Researcher: The target is a Roadblock/LAMTOR2 domain-containing protein from the Terrabacteria group, possibly just one domain of it.

Target sequence: MALRTLLQELILDDARAAAVGGMDGTLVEAVVKEGGVDLGRMAADLATLMKLGAFCARKLDGGDLDAVSVTMDRLALLVMALTPEHFVAVVLRAGGNVARARLAIKKRRSELVEQLT

Starting antibody Fv, numbered sequentially along each chain: VH: EVQLQESGPSLVKPSQTLSLTCSVTGDSVSSGYWSWIRKFPGNKLEYMGYIYYTGYTSYHPSLKSRISITRDTSKNQYYLQLNSVTTEDTATYYCASSGLDVWGAGTTVTVSS VL: DIVLTQSPATLSVTPGDSVSLSCRASQSILFDLHWYQQKSHESPRLLIKYVDYLESGIPSRFSGSGSGTDFTLSINSVETEDFGMYFCQQNYNGKVTFGGGTKLEIK

Here is the predicted structure of the unmutated complex.
């Protein structure tokens, strides 16, 4: 499937998993590198994270939420809006380049969104 | 300061296509998402759908077979097209910015033979 | 679709009265609930976003409360300019819906 292939392209040397989910908590598609994190099982939790981020963005008069990143001891998580109804998430290894991952998603945003129609 | 203004016909005959324009100033239709909402007689609001800056659209399920939302970024405008209208499509039509923060003044469209 | 049910449909009051308008969601929407005012011949005006955050320029006599499925808009000491329609709106999953509205009218 074209969406799955696009998600596999987001998995770089330092990436472990990628997924597209709905703001309603549904999973659209997920890919994982060997022994990686199962983002598919977290679709509802990732949607909640994005809703809280959107809440903050709107309360701060910051407009629409673009992205949330969470850096951790062993991993980094980046979740980015694709449409008002969808997001893409990527998990990186510790010390992974979140800015590079964000750019990689931005470069592919139109293609990812096209696969959601 | 963001401003939106609807334009188009005030009268459309049944079975025809309703076409409306939203002109945006103070912001770009190349970012965020842009909505159409209508208000029926009796004060009922219906969210019709949006166009995202990428060109992605999402529509109300009851309208999906006959609605189209498009944009022209060079004119900073976006458009509503509603096919095969009936008297039940008589309403005031609004365009609105992301988050429905800013609304146009609205344009009343009557569908009548 | 997430259905928002507003009650009462009509509320008749005298200026100076304090009132509460109800909005109930068909499922939890956490705090993704917003309130609009619409006076005759005007477009809707955003009053409150995310349950309780007053928009700039909205009088402090307006307040909001609630969470999950039950939400309230309160007006402390209604003024003559407050009469009109009030709508709640949600966007919990990117698919916007509105409540049926409450008409606030002079007794």
């Amino acid at each position: 499937m074209a969406l799955r292939t696009l998600l596999q392209e987001l998995i770089l040397d330092d990436a472990r998993a990628a997924a597209v989910g709905g703001m309603d908590g549904t999973l659209v598609e997920a890919v994982v590198k060997e022994g990686g994190v199962d983002l598919g099982r977290m679709a509802a939790d990732l949607a909640t994270l994005m809703k809280l981020g959107a809440f903050c963005a709107r309360k701060l008069d910051g407009g629409d939420l673009d992205a949330v990143s969470v850096t951790m001891d062993r991993l980094a998580l980046l979740v980015m809006a694709l449409t008002p109804e969808h997001f893409v998430a990527v998990v990186l290894r510790a010390g992974g380049n979140v800015a590079r991952a964000r750019l990689a998603i931005k470069k592919r945003r139109s293609e990812l969104v096209e696969q959601l129609t | 300061e963001v401003q939106l203004q609807e334009s188009g016909p005030s009268l459309v005959k049944p079975s025809q296509t309703l076409s409306l324009t939203c002109s945006v100033t103070g912001d770009s239709v190349s970012s965020g998402y842009w909505s159409w909402i209508r208000k029926f007689p009796g004060n009922k609001l219906e969210y019709m759908g949006y166009i995202y800056y990428t060109g992605y659209t999402s529509y109300h399920p009851s309208l999906k077979s006959r609605i189209s939302i498009t944009r022209d970024t060079s004119k900073n405008q976006y458009y509503l097209q509603l096919n095969s209208v009936t008297t039940e499509d008589t309403a005031t039509y609004y365009c609105a910015s992301s988050g429905l923060d800013v609304w146009g003044a609205g344009t009343t469209v009557t569908v009548s033979s | 679709d997430i259905v928002l049910t507003q009650s009462p449909a009509t509320l008749s009051v005298t200026p100076g009265d304090s009132v509460s308008l109800s909005c109930r969601a068909s499922q939890s929407i956490l705090f993704d609930l917003h309130w609009y005012q619409q006076k005759s011949h005007e477009s809707p005006r955003l009053l409150i976003k995310y349950v309780d955050y007053l928009e700039s320029g909205i009088p402090s006599r307006f307040s909001g409360s609630g969470s999950g499925t039950d939400f309230t808009l309160s007006i402390n000491s209604v003024e003559t300019e407050d009469f009109g329609m009030y709508f709640c709106q949600q966007n919990y999953n990117g698919k916007v819906t509105f409540g049926g509205g409450t008409k606030l009218e002079i007794k």

Modeller: All structures and binding outcomes here are computed predictions, not measurements.

Researcher: What happens with heavy Gly32His/Tyr56Met and light Gly94Glu?

Modeller: A large predicted loss, with no reliable pose. Heavy Tyr56 originally lies against target Thr83, Val113, Leu116 and Thr117, a patch that flexible methionine may cover less well. Light Gly94 sits near target Glu85, which could repel a glutamate, and heavy Gly32 grazes target Asp64. Any of the mutations could be responsible.

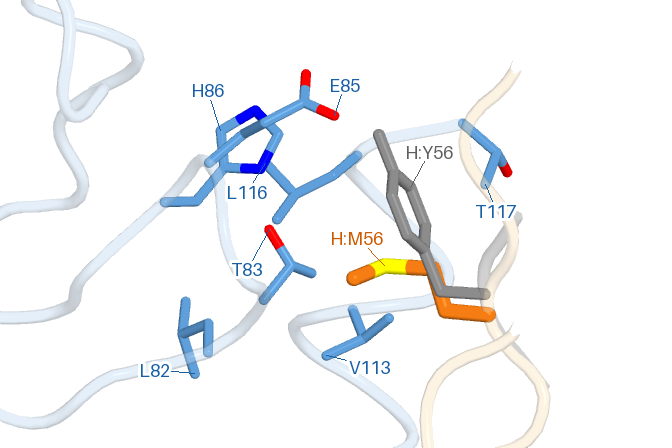
Heavy Tyr56Met overlaid on the earlier pose near target Thr83, Val113 and Leu116, with the old side chain gray, the new one orange and target residues blue. Throughout, dashed lines are the polar contacts of just the one model drawn; only those that persist from model to model count as bonds in the text.

Researcher: And heavy Gly32Ser with light Tyr50Leu/Tyr92Ile?

Modeller: This mutant outperforms the start in silico and becomes the running best. Heavy Ser32 supplies a hydroxyl that hydrogen-bonds to target Asp64. Light Leu50 keeps the tyrosine's contacts with target Phe55 and Arg58 and adds Lys59, while light Ile92 stays against target Lys51. Target Arg58 also gains hydrogen bonds from light His34 and the heavy Gly99 backbone. Perhaps the smaller leucine lets that arginine settle, though the credit is shared.

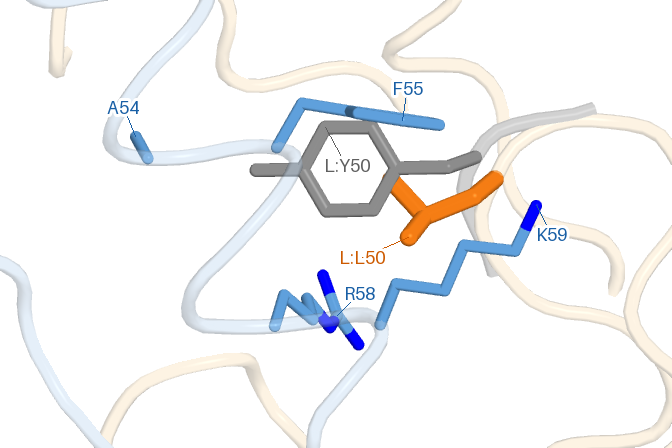
Light Tyr50Leu beside target Phe55, Arg58 and Lys59.

Researcher: How about heavy Tyr53His/Tyr56Phe and light Leu50Phe?

Modeller: They are predicted to weaken binding. Heavy His53 loses the tyrosine's hydrogen bond to target Arg109, although heavy Phe56 holds its patch and adds target His86. Light Phe50 lets go of target Lys59, which forms a salt bridge with light Asp52. Target Arg58 loses its bonds to heavy Gly99, heavy Asp101 and light His34, so a ring at light 50 may disturb it.

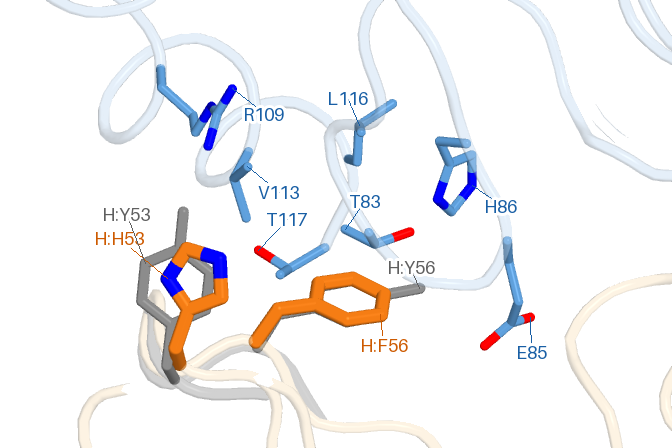
Heavy Tyr56Phe/Tyr53His with target Thr83, His86, Arg109 and Val113.

Researcher: What does heavy Tyr33Arg do alone?

Modeller: It is predicted to be neutral, so the running best stands. Arginine rests against target Pro84 as tyrosine did, suggesting that its long stem can replace the ring. Heavy Ser32 loses its bond to target Asp64, and heavy Tyr50 and Tyr56 lose a little packing, without evident cost.

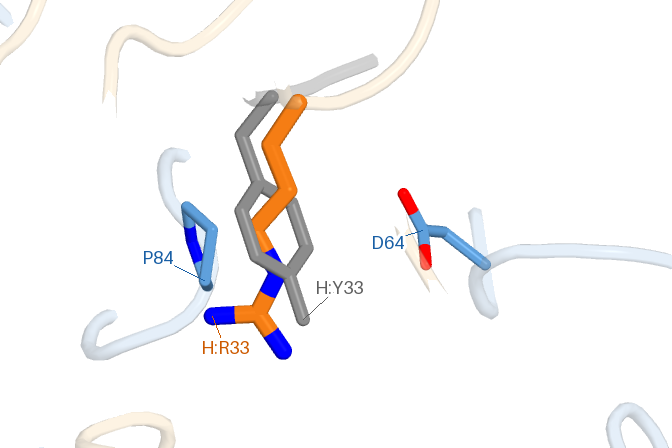
Heavy Tyr33Arg near target Asp64 and Pro84.

Researcher: What about light Leu30Tyr/His34Trp/Ile92Tyr?

Modeller: That is predicted to be strongly deleterious. Light Tyr30 shifts from target Lys51 to Leu52, while light Tyr92 remains against target Lys51. Light Trp34 loses the histidine's hydrogen bond to target Arg58 and scarcely meets it. That arginine also parts from heavy Gly99, heavy Asp101 and light Lys49. The bulky indole may be disrupting this polar network.

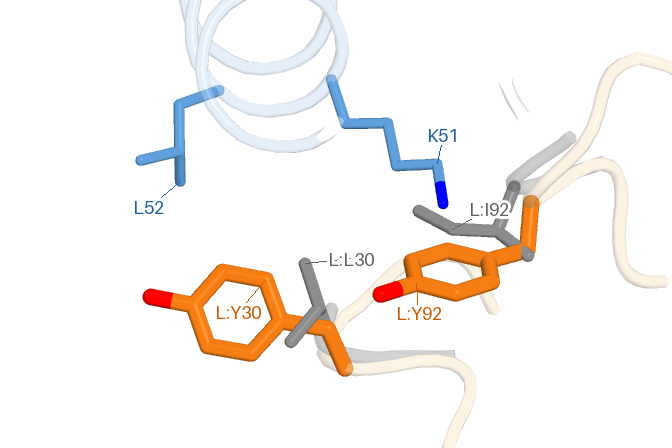
Light Ile92Tyr/Leu30Tyr beside target Lys51 and Leu52.

Researcher: And heavy Ser98Tyr by itself?

Modeller: It underperforms badly in silico. Serine hydrogen-bonds to target Asp64, whereas tyrosine lies against target Gly63 and Asp64 and bonds to the Gly63 backbone. Light Asp32 gains a salt bridge to target Arg58, but heavy Gly99 and Asp101 lose their bonds to it, and heavy Tyr53 releases target Arg109. I infer that the ring displaces its surroundings, costing more than it adds.

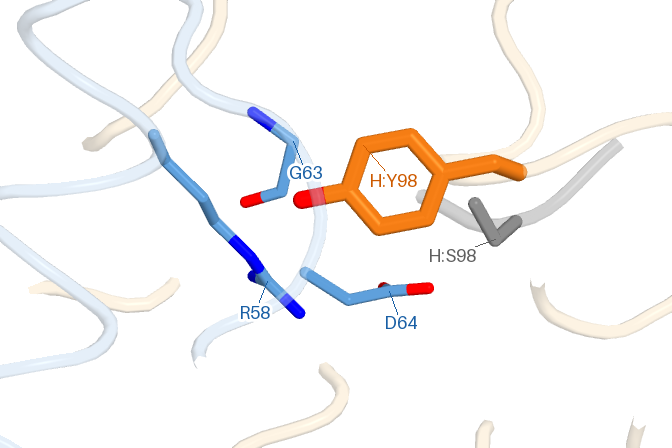
Heavy Ser98Tyr with target Arg58, Gly63 and Asp64.

Researcher: How does heavy Tyr52Ser/Tyr56Trp/Asp101Tyr fare?

Modeller: Binding is predicted to weaken sharply, and the pose is uncertain. Serine probably cannot cover target Leu82, Thr83 and Pro84 as heavy Tyr52 does. Tryptophan may overfill the neighbouring patch around target Val113, and replacing heavy Asp101 removes the charge paired with target Arg58.

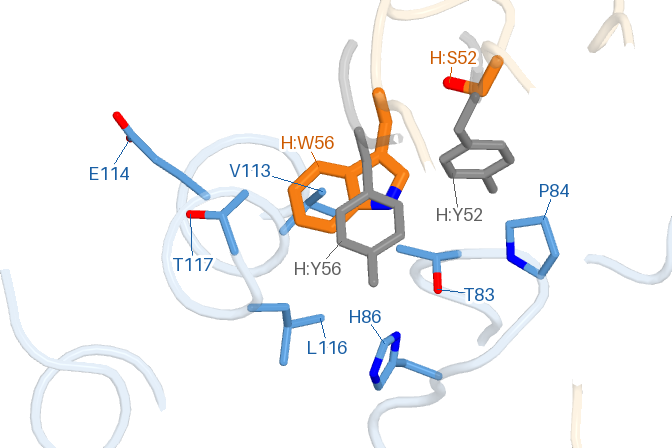
Heavy Tyr56Trp/Tyr52Ser overlaid on the earlier pose near target Thr83, Pro84 and Val113.

Researcher: What comes of light Phe31Ile?

Modeller: A predicted gain, and it becomes the running best. Phenylalanine touches target Leu52 and Phe55, while isoleucine keeps only Phe55, and light Leu30 leaves target Lys51. Those lost contacts don't explain the improvement. A compact hydrophobic side chain may simply fit this helix more easily.

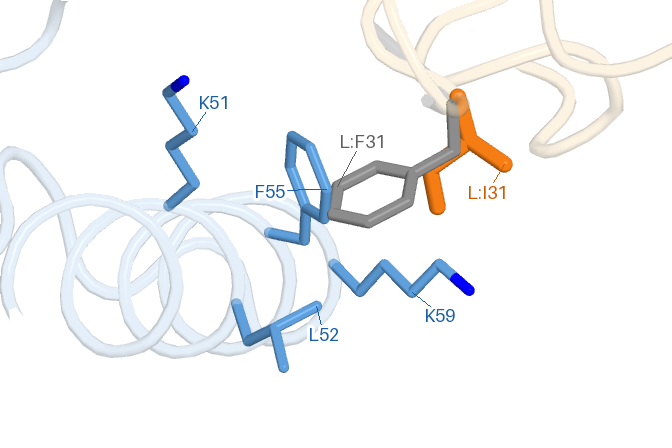
Light Phe31Ile beside target Leu52 and Phe55.

Researcher: And heavy Tyr33Asn/Tyr52Asn with light Leu50Phe?

Modeller: The predicted loss is large, and no dependable pose emerges. Both heavy tyrosines flank target Pro84, and short, polar asparagines would probably leave it poorly covered. Light Leu50Phe also puts a ring back beside target Phe55 and Arg58.

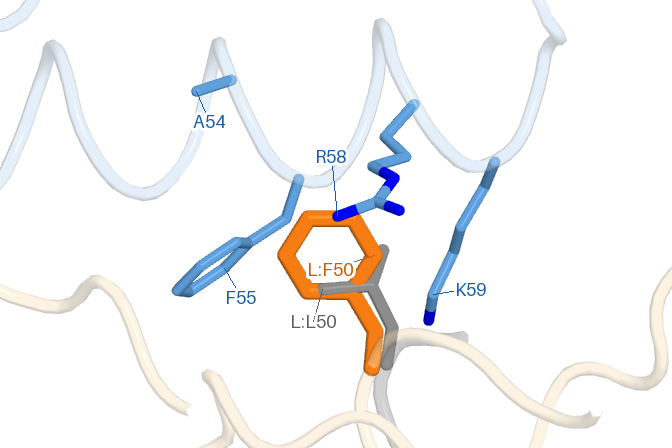
Light Leu50Phe overlaid on the earlier pose near target Phe55, Arg58 and Lys59.

Researcher: What about heavy Ser32Lys and light Ile31Phe/Val51Ile?

Modeller: This mutant underperforms in silico. Despite its positive charge, heavy Lys32 only brushes target Asp64, losing the serine's hydrogen bond. Light Phe31 spreads over target Lys51, Leu52 and Phe55, but light Leu30, Asp32 and Ile92 all lose target Phe55, as though the ring keeps them away. Light Tyr53 gains a hydrogen bond to target Lys59, and light 51 makes no lasting contact either way.

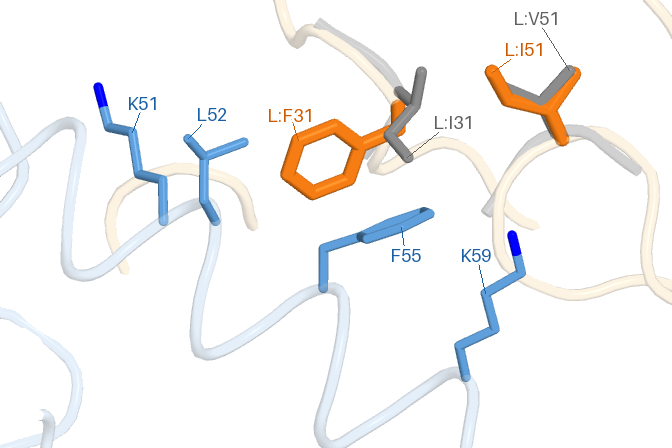
Light Ile31Phe/Val51Ile with target Lys51, Leu52, Phe55 and Lys59.

Researcher: How about heavy Tyr56Trp/Gly99Asp and light Ile92Glu?

Modeller: They are predicted to be highly deleterious, leaving the binding mode unresolved. Heavy Gly99 bonds to target Arg58 through its backbone, and an aspartate there might be repelled by target Asp64. Light Glu92 puts a charge where isoleucine meets target Lys51 and Phe55. Heavy Trp56 may again be too bulky, but nothing separates these effects.

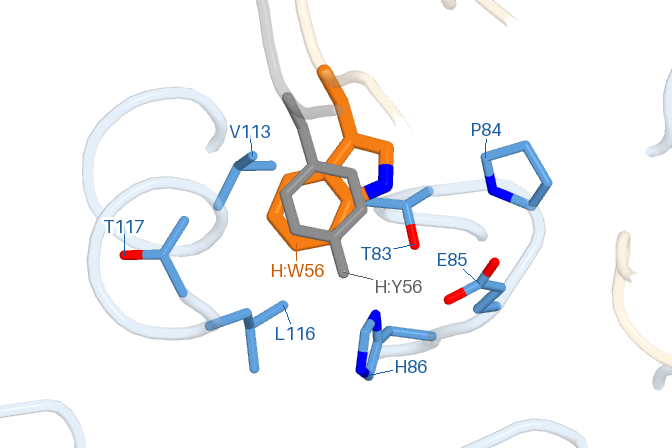
Heavy Tyr56Trp near target Thr83, Val113 and Leu116.

Researcher: And heavy Tyr33Arg/Tyr52Lys with light Tyr53Glu?

Modeller: A large loss is predicted, without a trustworthy pose. Heavy Arg33 was neutral alone, so suspicion falls on the others or the combination. Heavy Lys52 replaces the ring over target Leu82, Thr83 and Pro84 with a charge. Light Glu53 might attract target Lys59, but gives up the ring lying against it.

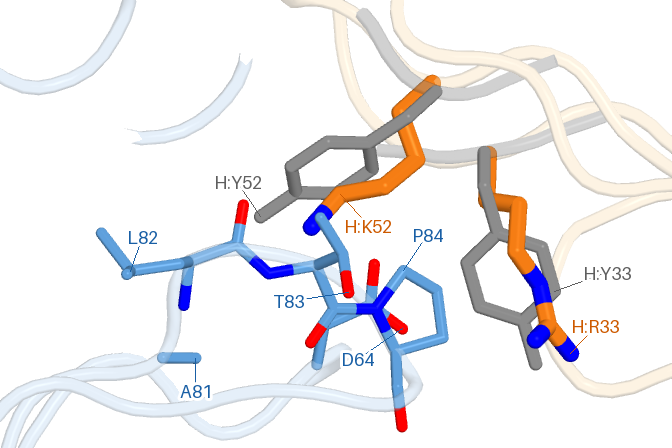
Heavy Tyr52Lys/Tyr33Arg overlaid on the earlier pose near target Asp64, Leu82, Thr83 and Pro84.

Researcher: What does heavy Tyr50Phe/Tyr53Phe/Thr54Gln do?

Modeller: It is predicted to weaken binding. Heavy Phe50 still contacts target Pro84 and Glu85, but without a hydroxyl it cannot hydrogen-bond to Glu85. Heavy Phe53 likewise loses target Arg109's hydrogen bond. Heavy Gln54 moves from target Val113 to Arg109. Heavy Tyr56 picks up a bond to target Glu85, while heavy Ser98 loses its bond to target Asp64. The missing hydroxyls are a plausible cause.

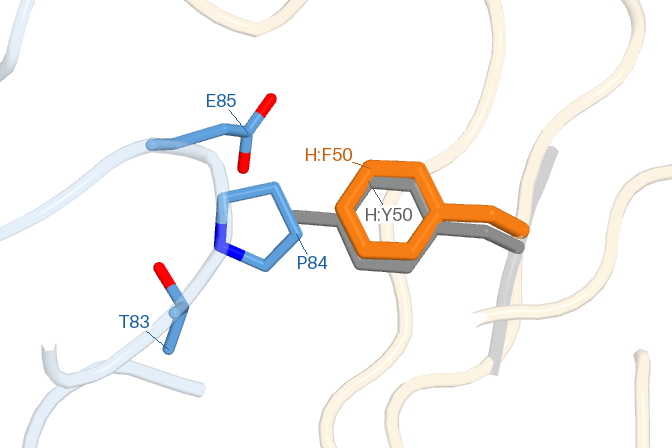
Heavy Tyr50Phe beside target Thr83, Pro84 and Glu85.

Researcher: What about heavy Ser58Asp and light Asp32Asn/Lys95His?

Modeller: The mutant underperforms severely in silico and cannot be placed reliably. Target Glu85 normally takes a hydrogen bond from heavy Ser58 and a salt bridge from light Lys95. It would now face a like charge and a mostly uncharged histidine, which probably hurts. The effect of light Asn32, beside target Phe55, is unclear.

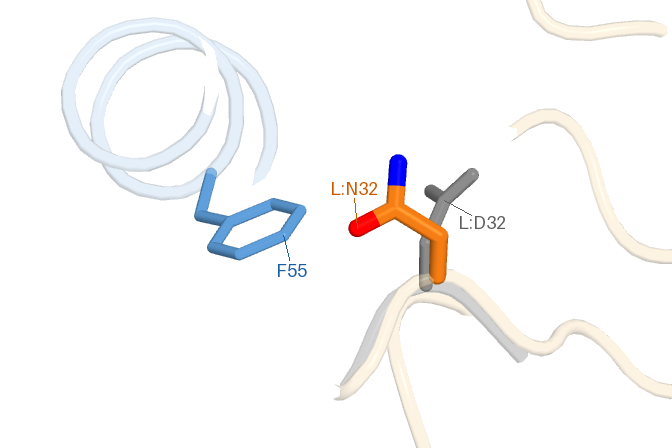
Light Asp32Asn overlaid on the earlier pose near target Phe55.

Researcher: And light Lys49Asp/Asn93Ile/Gly94Lys?

Modeller: Predicted binding weakens greatly, with no settled pose. Light Lys49, a framework residue, bonds to the target Arg58 backbone and pairs with target Asp61, which should repel aspartate. Light Asn93 touches target Met23 and Asp24 and hydrogen-bonds to target Lys51, a bond isoleucine's side chain cannot make. Light Lys94 may lack room beside target Pro84 and Glu85.

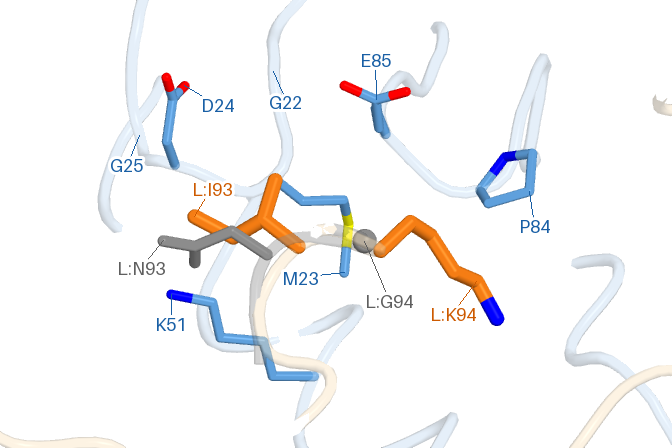
Light Asn93Ile/Gly94Lys overlaid on the earlier pose near target Met23, Asp24, Lys51 and Glu85.

Researcher: How do heavy Tyr33Arg/Gly99Tyr and light Tyr53Leu fare?

Modeller: They are predicted to be beneficial, giving a new running best. Heavy Tyr99 keeps the backbone bond to target Arg58, lies against target Arg58 and Gly63, and hydrogen-bonds to the Gly63 backbone. Heavy Arg33 keeps target Pro84 but not Asp64, and light Leu53 retains target Lys59. Heavy Tyr52 loses target Leu82, and heavy Asp101 loses its salt bridge. The new tyrosine plausibly outweighs these losses, though it is not tested alone.

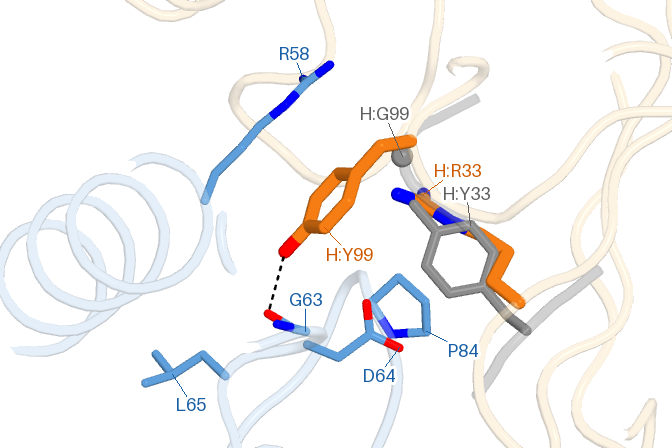
Heavy Gly99Tyr/Tyr33Arg with target Arg58, Gly63, Asp64 and Pro84.

Researcher: What about heavy Tyr53Ile and light Leu50Arg/Gly94Leu?

Modeller: That brings a large predicted loss and an undetermined pose. Heavy Ile53 has no hydroxyl for target Arg109. Light Arg50 would put a positive charge beside target Arg58 and Lys59, and light Leu94 may crowd target Pro84 and Glu85, which the glycine only skims.

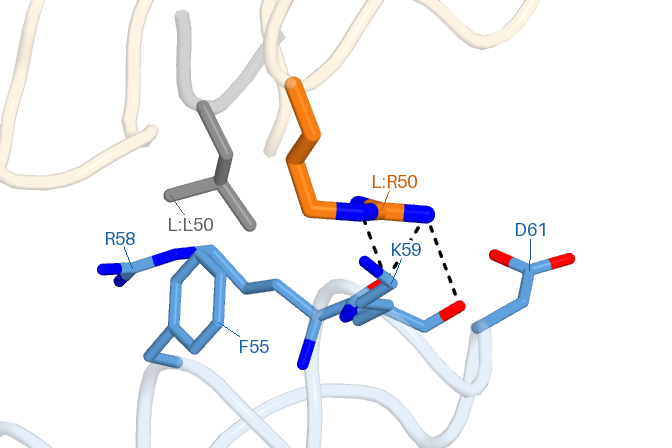
Light Leu50Arg overlaid on the earlier pose near target Phe55, Arg58 and Lys59.

Researcher: And heavy Tyr99Leu with light Leu50Tyr/Val51Ala?

Modeller: They are predicted to be strongly deleterious. Heavy Leu99 still touches target Arg58, but loses the backbone bond and all contact with target Gly63. Light Tyr50 drops target Lys59, and light 51 still has no stable contact. Light His34 loses its bond to target Arg58, and light Lys49 loses its packing there and its salt bridge to target Asp61. This fits a ring at light 50 unsettling the site, though heavy Leu99 may contribute too.

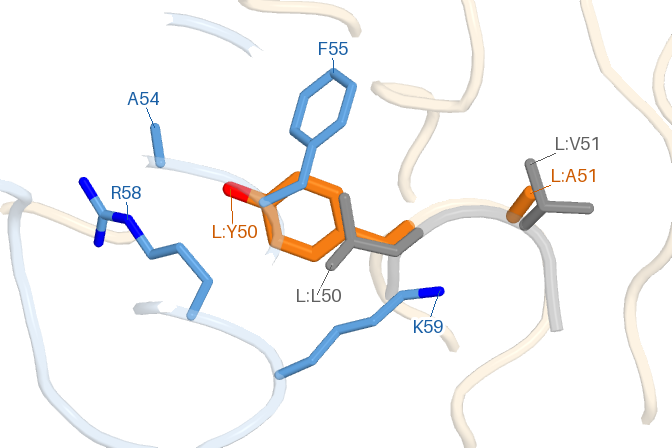
Light Leu50Tyr/Val51Ala beside target Phe55, Arg58 and Lys59.

Researcher: Which design is best overall?

Modeller: The one carrying heavy Gly32Ser/Tyr33Arg/Gly99Tyr and light Phe31Ile/Tyr50Leu/Tyr53Leu/Tyr92Ile. It far outperforms the start in silico, with a confidently predicted interface.

Final sequence: VH: EVQLQESGPSLVKPSQTLSLTCSVTGDSVSSSRWSWIRKFPGNKLEYMGYIYYTGYTSYHPSLKSRISITRDTSKNQYYLQLNSVTTEDTATYYCASSYLDVWGAGTTVTVSS VL: DIVLTQSPATLSVTPGDSVSLSCRASQSILIDLHWYQQKSHESPRLLIKLVDLLESGIPSRFSGSGSGTDFTLSINSVETEDFGMYFCQQNINGKVTFGGGTKLEIK

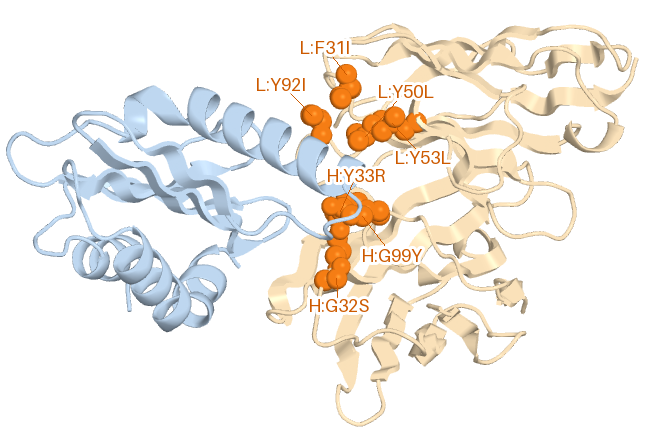
The final complex, with the target pale blue, the binder pale orange and side chains differing from the start as orange spheres.

Researcher: What does this target want from a binder?

Modeller: Along the target helix bearing Lys51, Phe55, Arg58 and Lys59, the predictions favor compact hydrophobic side chains: isoleucine at light 31 and 92, leucine at light 50 and 53. Only light 31 has a gain isolated by a single mutation. Around target Arg58, they favor light His34, light Lys49 paired with target Asp61, and heavy Tyr99 reaching target Gly63. Small serines at heavy 32 and 98 suit target Asp64.

Across target Thr83, Pro84 and Val113, they favor keeping the rings of heavy Tyr52 and Tyr56, while heavy 33 tolerates arginine. They also favor keeping polar partners: heavy Tyr50, heavy Ser58 and light Lys95 for target Glu85, heavy Tyr53 for target Arg109, and light Asn93 for target Lys51.

The predictions disfavor tyrosine at heavy 98 and phenylalanine at light 31. Less certainly, because the mutations come in groups, they argue against rings at light 50, tryptophan at light 34 or heavy 56, replacing light Gly94, and placing like charges beside the target's charged residues.